# Interface mutations in a nanobody designed against a Leptospira STAS domain-containing protein

## The starting design

The starting design was a 118-residue nanobody (VHH) directed at a STAS domain-containing protein from Leptospira.

Target sequence: MARKTKYLSIREIENAYEIQVHSKEYTPEVEDEITSVIAMLFFQTRSHIQLDVTSLNSIPQAFLTQILRLAKDLRMKKRVLVLLGVPYSVYFVLQRFQLLSLFFQTKEGMIRKKFHNPLLAKEESQG

Starting nanobody: EVQLVESGGGLVQPGGSLRLSCAASDYTSNIYVMGWYRQAPGKGREFVAAIVRNILTGYADSVKGRFTISRDNSKNTVYLQMNSLRAEDTAVYYCAAQRRKHLQPKYWGQGTQVTVSS

Predicted complex (target, then binder):
Amino acid sequence: MARKTKYLSIREIENAYEIQVHSKEYTPEVEDEITSVIAMLFFQTRSHIQLDVTSLNSIPQAFLTQILRLAKDLRMKKRVLVLLGVPYSVYFVLQRFQLLSLFFQTKEGMIRKKFHNPLLAKEESQG
Amino acid sequence: EVQLVESGGGLVQPGGSLRLSCAASDYTSNIYVMGWYRQAPGKGREFVAAIVRNILTGYADSVKGRFTISRDNSKNTVYLQMNSLRAEDTAVYYCAAQRRKHLQPKYWGQGTQVTVSS
């Protein structure tokens, strides 16, 4: 079932929920909505979560830190947060600090606009 | 640091209702998620319901449409309204909370017994 919020659309896709951000500007309100939706899906479902931030002009370090916390929470339940649409600068920060493994993606998958869900190709269910 | 006290459990007939309450000792800060888990004999603790930032609610599939979580911030209390109760809802119900922006529960109450039996 698809839903919208002020800044997001959410839909169920094969073995995951997709969150698409529609705001161009990062604000704390956008971040709060993203993190609240991820928390809702964490509790309500056993599915993987895909977060597409292609539209955002920037991702501040504090927001990236929160995304990492959420990715770790999901990983503890054998679920994956798929992060799409980040700029190269964010990708390189994740690479430099050896944090890419939390997201189960290649460089091309993480920084590309959404084309496919890599979680479906692995046929892994939620843990 | 955060202490949780559950109340409202008891014995109820199938189809009946109960309302559980959980009061938190520290209402002044960072309680990001509050929720309910349950544990039936011989089983692991399972998720029932959560409320995140007083805005978003989530439910296990087995209780959707029958249970409602709500929160009263003036009393720093979360409630679980349980309707249309079934024998399989019999369990010890635990209140759980986490502060900061983590989702995994850290603080737990002592539990309250809910028994659904004729």
């Amino acid at each position: 079932m698809a839903r919208k919020t002020k800044y997001l659309s959410i839909r169920e896709i094969e073995n995951a929920y997709e969150i698409q951000v529609h705001s161009k500007e990062y604000t704390p309100e956008v971040e709060d909505e993203i993190t609240s939706v991820i928390a809702m899906l964490f509790f309500q479902t056993r599915s993987h979560i895909q977060l597409d931030v292609t539209s955002l002009n920037s991702i501040p370090q504090a927001f990236l830190t929160q995304i990492l916390r959420l990715a770790k929470d999901l990983r503890m339940k054998k679920r994956v947060l798929v992060l799409l649409g980040v700029p190269y600068s964010v990708y390189f920060v994740l690479q430099r600090f050896q944090l890419l493994s939390l997201f189960f993606q290649t460089k091309e998958g993480m920084i590309r606009k959404k084309f496919h869900n890599p979680l479906l190709a692995k046929e892994e269910s939620q843990g | 640091e955060v202490q949780l006290v559950e109340s409202g459990g008891g014995l109820v007939q199938p189809g009946g209702s109960l309302r559980l309450s959980c009061a938190a000792s520290d209402y002044t800060s960072n309680i990001y998620v509050m929720g309910w888990y349950r544990q039936a004999p011989g089983k692991g603790r399972e998720f029932v319901a959560a409320i995140v930032r007083n805005i978003l609610t989530g439910y296990a599939d087995s209780v959707k449409g029958r249970f409602t979580i709500s929160r009263d911030n003036s009393k720093n209390t979360v409630y679980l309204q349980m309707n249309s109760l079934r024998a399989e809802d019999t369990a010890v119900y635990y209140c759980a909370a986490q502060r900061r922006k983590h989702l995994q529960p850290k603080y737990w109450g002592q539990g309250t017994q809910v028994t659904v039996s004729s």

Residues are numbered sequentially along each chain, without an antibody numbering scheme. All structures and outcomes were computed, and none was measured experimentally.

The nanobody lay against a largely helical surface, with its Val33, Phe47 and Ala50 gathered around target Phe43. In CDR1, Tyr32 hydrogen-bonded to target Thr35. In CDR2, Arg53 formed a salt bridge with target Asp32, and Leu56 rested on target Ser36 and Met40. CDR3 set Leu103 among target Ala39, Phe42, Phe43 and Leu70, while Lys101, His102 and Gln104 reached target Glu31, Gln66, Arg69, Asp73 and Met76. Each trial mutated the best design so far, termed the parent.

## Trial 1: A50L and R53K

Owing to A50L and R53K, the complex was predicted to weaken. In the parent, CDR2 Ala50 lay against target Phe43 and Arg53 paired with target Asp32; the variant could not be placed reliably. Leucine may have crowded the aromatic ring, or lysine may have replaced arginine poorly, but the effects were not separated.

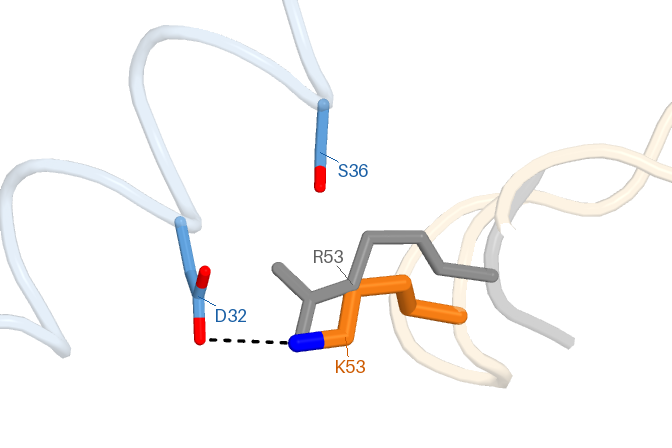
R53K near target Asp32 and Ser36, with the old side chain gray, the new one orange and target residues blue. Only one of the repeated predictions is pictured each time, with dashes for its possible hydrogen bonds; the text follows the consensus of the predictions, so the two can differ.

## Trial 2: V52T and Q104S

On computational assessment, V52T with Q104S seemed to help binding, and both were carried forward. CDR2 Val52 had only grazed target Ala39 and Phe43, whereas threonine met Met40. CDR3 Gln104 had touched target Met76 and hydrogen-bonded to the Asp73 backbone; serine lay against Phe42 instead.

The nanobody shifted, bringing Tyr32 and Val33 onto target Ala39 and letting framework Tyr37 hydrogen-bond to the target's Phe43 backbone. This reseating may have outweighed the losses, which included the Arg53 salt bridge.

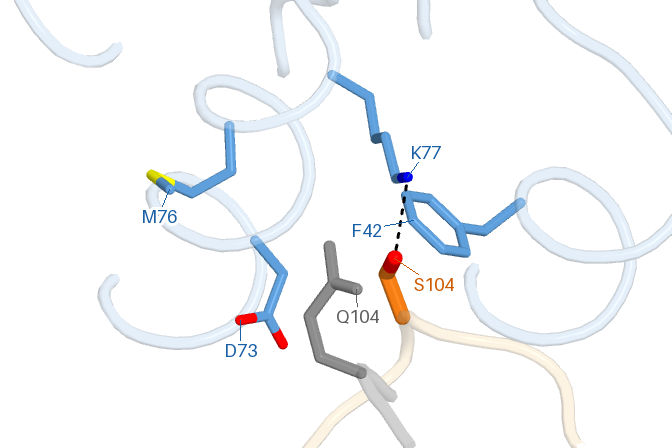
Q104S with target Phe42, Asp73, Met76 and Lys77.

## Trial 3: G58S and Q98L

The predicted binding outlook for G58S with Q98L was positive, and the variant became the parent. CDR2 Gly58 had scarcely reached the target, but serine contacted its Met1 and Met40 and hydrogen-bonded to Gln44. Nearby, Thr57 gained a backbone hydrogen bond with target Ala2. In CDR3, Leu98 kept the contacts of Gln98 with target Phe42 and Phe43, replacing a polar amide with a hydrocarbon better suited to aromatic rings. Either mutation could have supplied the gain.

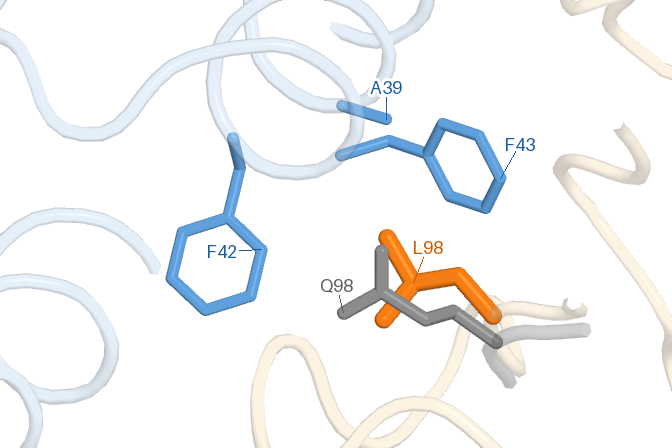
Q98L with target Ala39, Phe42 and Phe43.

## Trial 4: V33E and T52R

Of the parent and the V33E/T52R variant, the parent was by far the better predicted binder. CDR1 Val33 had covered target Ala39 and Phe43, and Thr52 now lay lightly against target Ser36 and Met40. The variant had no dependable binding mode, plausibly because both mutations brought charge to a largely nonpolar surface.

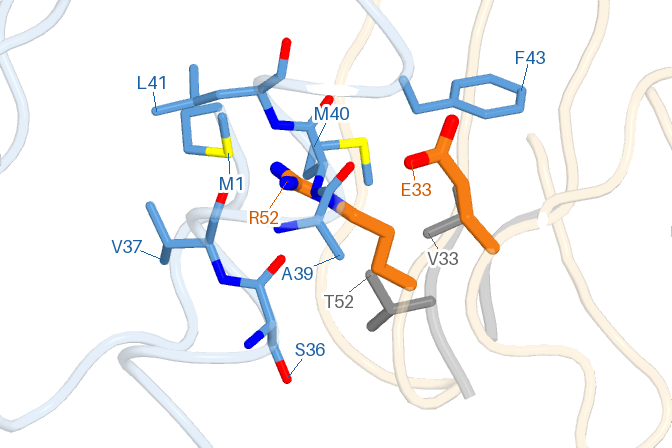
T52R and V33E laid onto the parent's pose, with target residues including Ser36, Ala39, Met40 and Phe43.

## Trial 5: T52N and I55L

With T52N and I55L, the modelled complex weakened. Asn52 met target Met40 more closely than threonine had, while neither residue at CDR2 position 55 held a steady contact. The Arg53 salt bridge returned, among other gains, but Leu56 left target Ser36 and Val37, and Ser58 left Met40. Asparagine may have unsettled the loop, although its effect was not isolated.

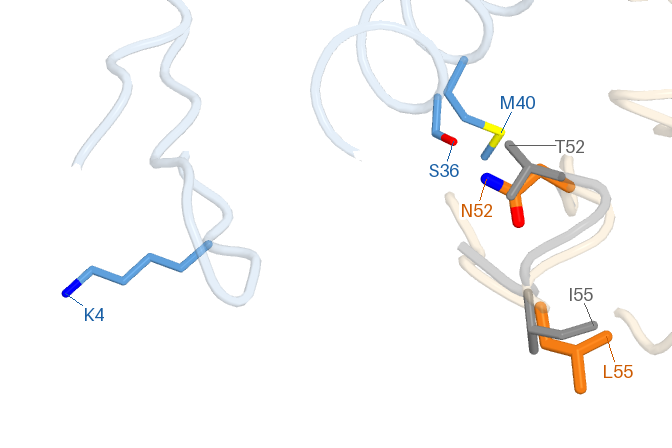
T52N and I55L with target Lys4, Ser36 and Met40.

## Trial 6: T52W

T52W appeared to hurt predicted binding severely. Threonine had sat at the edge of target Ser36 and Met40, and with tryptophan no credible complex emerged. Light contact therefore did not seem to imply spare room: the indole was probably too large for the site.

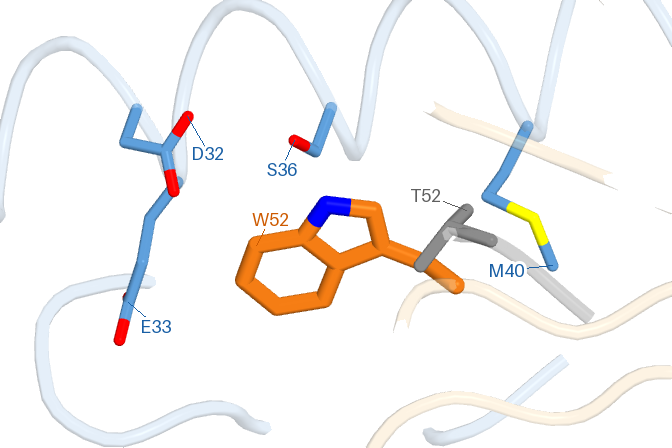
T52W with target Asp32, Glu33, Ser36 and Met40.

## Trial 7: I55D and S58Q

For I55D with S58Q, the computed outlook was negative. Aspartate, like isoleucine, made no lasting contact from position 55. Gln58 still touched target Met1 and Met40 but lacked serine's hydrogen bond to Gln44. Leu56 also lost target Met1, and Thr57 its bond to target Ala2. Glutamine may have been too long to bond with Gln44, though the new charge could also have contributed.

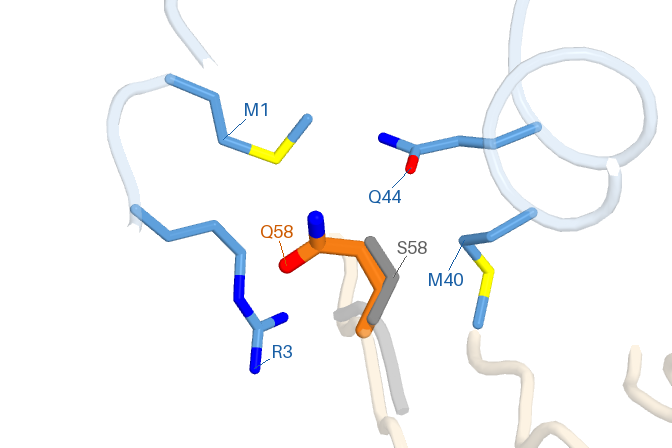
S58Q with target Met1, Arg3, Met40 and Gln44.

## Trial 8: L56V and L103W

Between the parent and the L56V/L103W variant, the prediction strongly favored the parent. CDR2 Leu56 had spanned target Met1, Ser36 and Val37, and CDR3 Leu103 had nestled among target Phe42, Leu70 and Asp73. The variant's placement was uncertain. Valine may have fallen short at one site, or tryptophan overfilled the other.

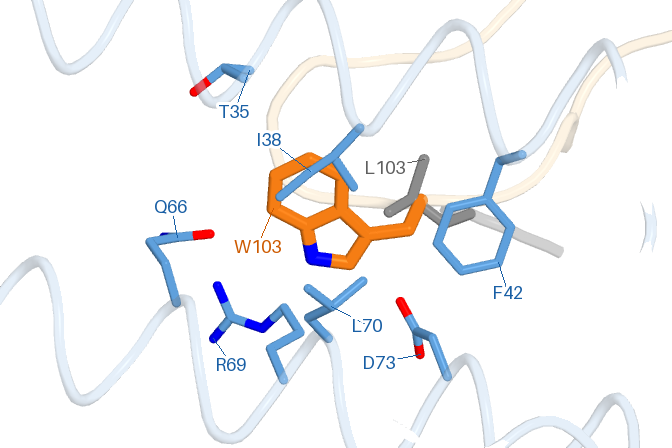
L103W with target residues including Phe42, Arg69, Leu70 and Asp73.

## Trial 9: G35F and T57L

As a result of G35F and T57L, the predicted complex weakened greatly. CDR1 Gly35 had lain just within reach of target Phe43, and Thr57 had bonded to target Ala2 through the backbone. No reliable arrangement was found for the variant. A clash from the added phenyl ring was plausible, but this pair alone could not establish it.

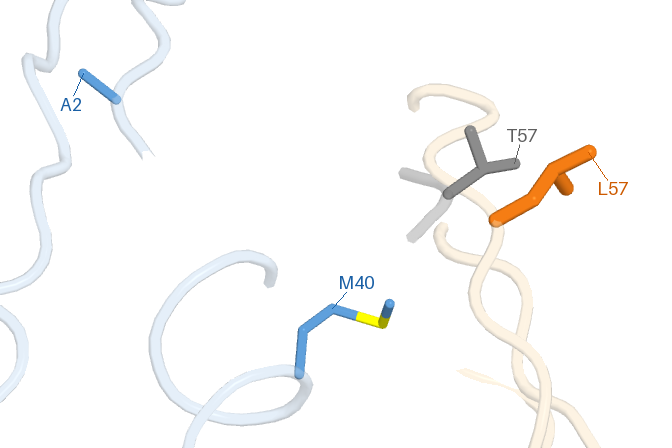
T57L with target Ala2 and Met40.

## Trial 10: Y32E

Y32E seemed to improve predicted binding and was retained. CDR1 Tyr32 had lain across target Ser36 and Ala39, hydrogen-bonding to the serine; glutamate kept only the bond. Elsewhere, Arg100 gained a salt bridge with target Asp32 and contact with Thr35, and Thr52 replaced Leu56 against target Ser36. The benefit was probably indirect, with removal of the ring letting neighboring residues settle.

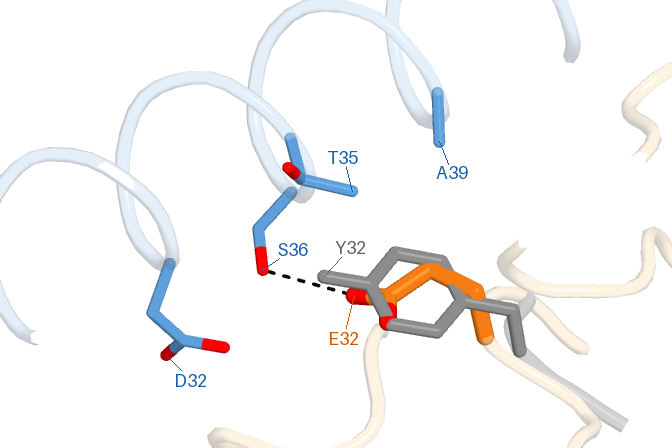
Y32E with target Asp32, Thr35, Ser36 and Ala39.

## Trial 11: G35Y

The modelled outlook for G35Y was strongly negative. Glycine had just brushed target Phe43, and tyrosine left the nanobody without a trustworthy position. This single mutation suggested that an aromatic side chain here intruded on space needed by the target's ring.

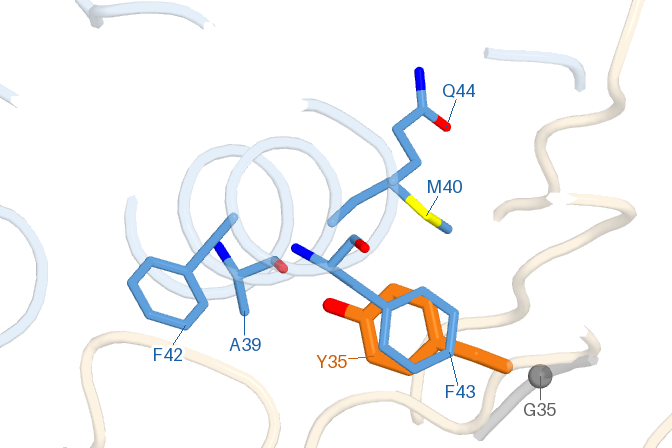
G35Y laid onto the parent's pose, with target Ala39, Met40, Phe42, Phe43 and Gln44.

## Trial 12: T57L

Neither the parent nor the T57L variant was clearly the better predicted binder, so the parent stood. The backbone hydrogen bond to target Ala2 gave way to a faint contact between leucine and target Met40. That bond thus appeared dispensable, and G35F became the likelier cause of the loss in trial 9.

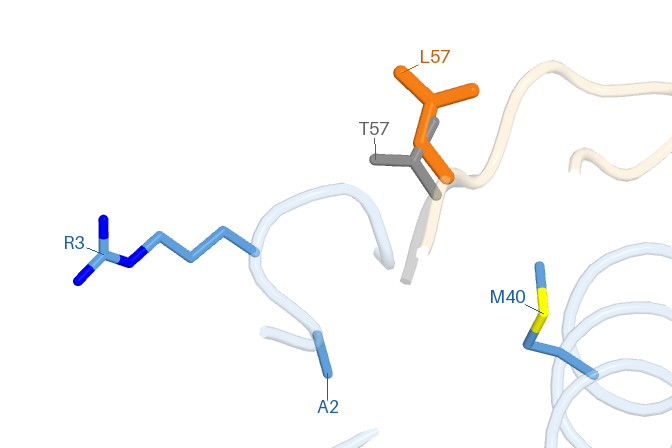
T57L with target Ala2, Arg3 and Met40.

## Trial 13: I55L and K106E

Owing to I55L and K106E, the computed complex strengthened, and both were kept. Ile55 had grazed target Arg3, while leucine made no steady contact. CDR3 Lys106 had rested on target Phe43 and hydrogen-bonded to its backbone; glutamate instead formed a salt bridge with target Lys77. Replacing a like charge with an opposite one was the more plausible source of the gain, although K106E was not tried alone.

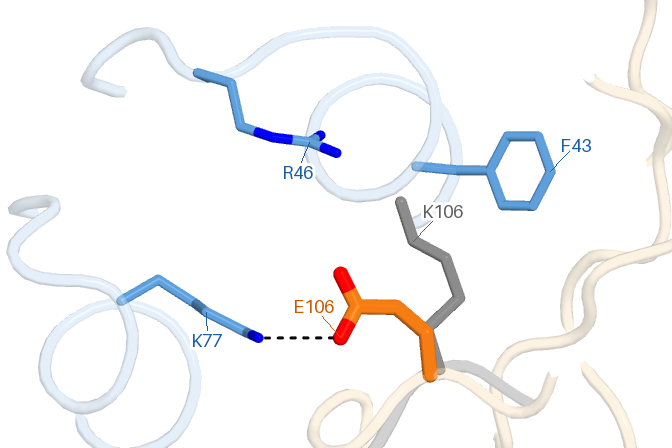
K106E with target Phe43, Arg46 and Lys77.

## Trial 14: G35L

In the prediction, G35L seemed to hurt binding. Leucine made fuller contact with target Phe43 than glycine had, but Tyr37 lost both its contact and its hydrogen bond with that residue, and Val33 left target Ala39. New contacts from CDR2 Asn54 and Leu56 did not compensate. Even an aliphatic side chain apparently pushed the surrounding residues out of place.

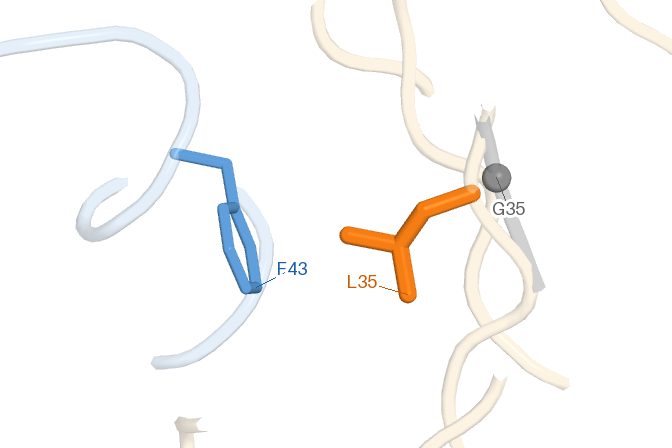
G35L and target Phe43, with the parent laid onto the new pose.

## Trial 15: R100K and S104Y

The predicted outlook for R100K with S104Y was neutral, and neither was adopted. CDR3 Arg100 had engaged target Asp32 and Thr35, whereas lysine only skimmed Gln66. Tyr104 lay against target Asp73, Met76 and Lys77, which serine had hardly reached. A loss and a gain may have cancelled, or both positions may have been tolerant.

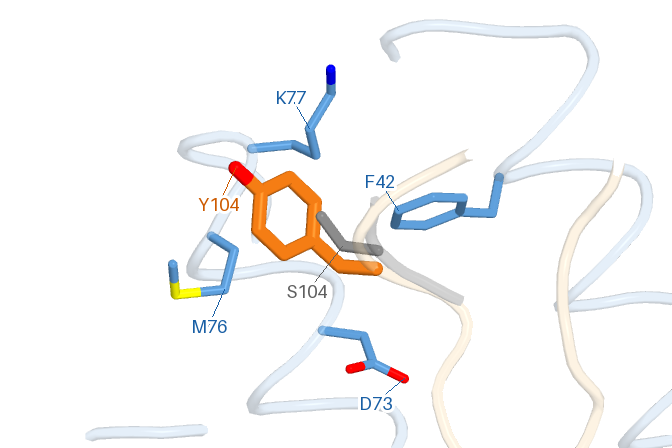
S104Y with target Phe42, Asp73, Met76 and Lys77.

## Trial 16: I51L

Of the parent and the I51L variant, neither was predicted to bind better, and the parent was kept. Both isomers made only glancing contact with target Met40, so moving the branch point of this CDR2 side chain probably mattered little.

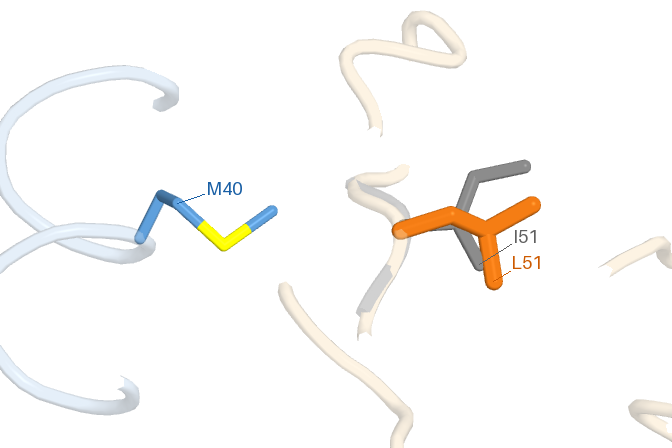
I51L with target Met40.

## The final design

The best design, from trial 13, carried Y32E, V52T, I55L, G58S, Q98L, Q104S and K106E. Its interface was modelled with confidence, and it was predicted to bind far better than the starting design.

Final nanobody: EVQLVESGGGLVQPGGSLRLSCAASDYTSNIEVMGWYRQAPGKGREFVAAITRNLLTSYADSVKGRFTISRDNSKNTVYLQMNSLRAEDTAVYYCAALRRKHLSPEYWGQGTQVTVSS

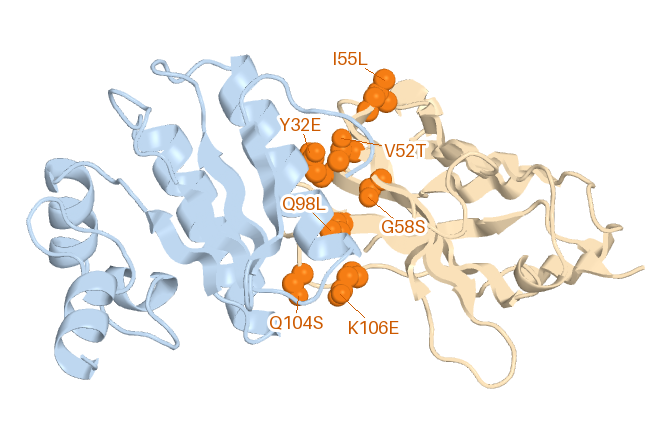
The final complex, with the target pale blue, the nanobody pale orange and side chains differing from the start as orange spheres.

## What the predictions favored

The predictions favored a close, largely nonpolar fit around target Phe43, provided by nanobody Val33, Tyr37, Phe47, Ala50, Ala96 and Leu98, with glycine at position 35 leaving room. Leucines served on either side: Leu103 against target Ala39, Phe42 and Leu70, and Leu56 against target Met1 and Val37. Beside target Met40, the preferred designs had small hydroxyl-bearing residues, Thr52 and Ser58, the latter bonding to target Gln44.

Polar partners completed the rim. Nanobody Glu32 and Asn54 hydrogen-bonded to target Ser36, Arg53 and Arg100 paired with target Asp32, and Glu106 with target Lys77. Nanobody positions 51, 57 and 104 appeared more permissive.

The clearest changes to avoid were added bulk at nanobody position 35 and a large aromatic at 52. Paired mutations also argued, less certainly, against charge at 33 or 52, enlargement at 50, 58 or 103, and shortening at 56. Overall, the predictions favored modestly sized side chains over the target's hydrophobic center and complementary charges around it.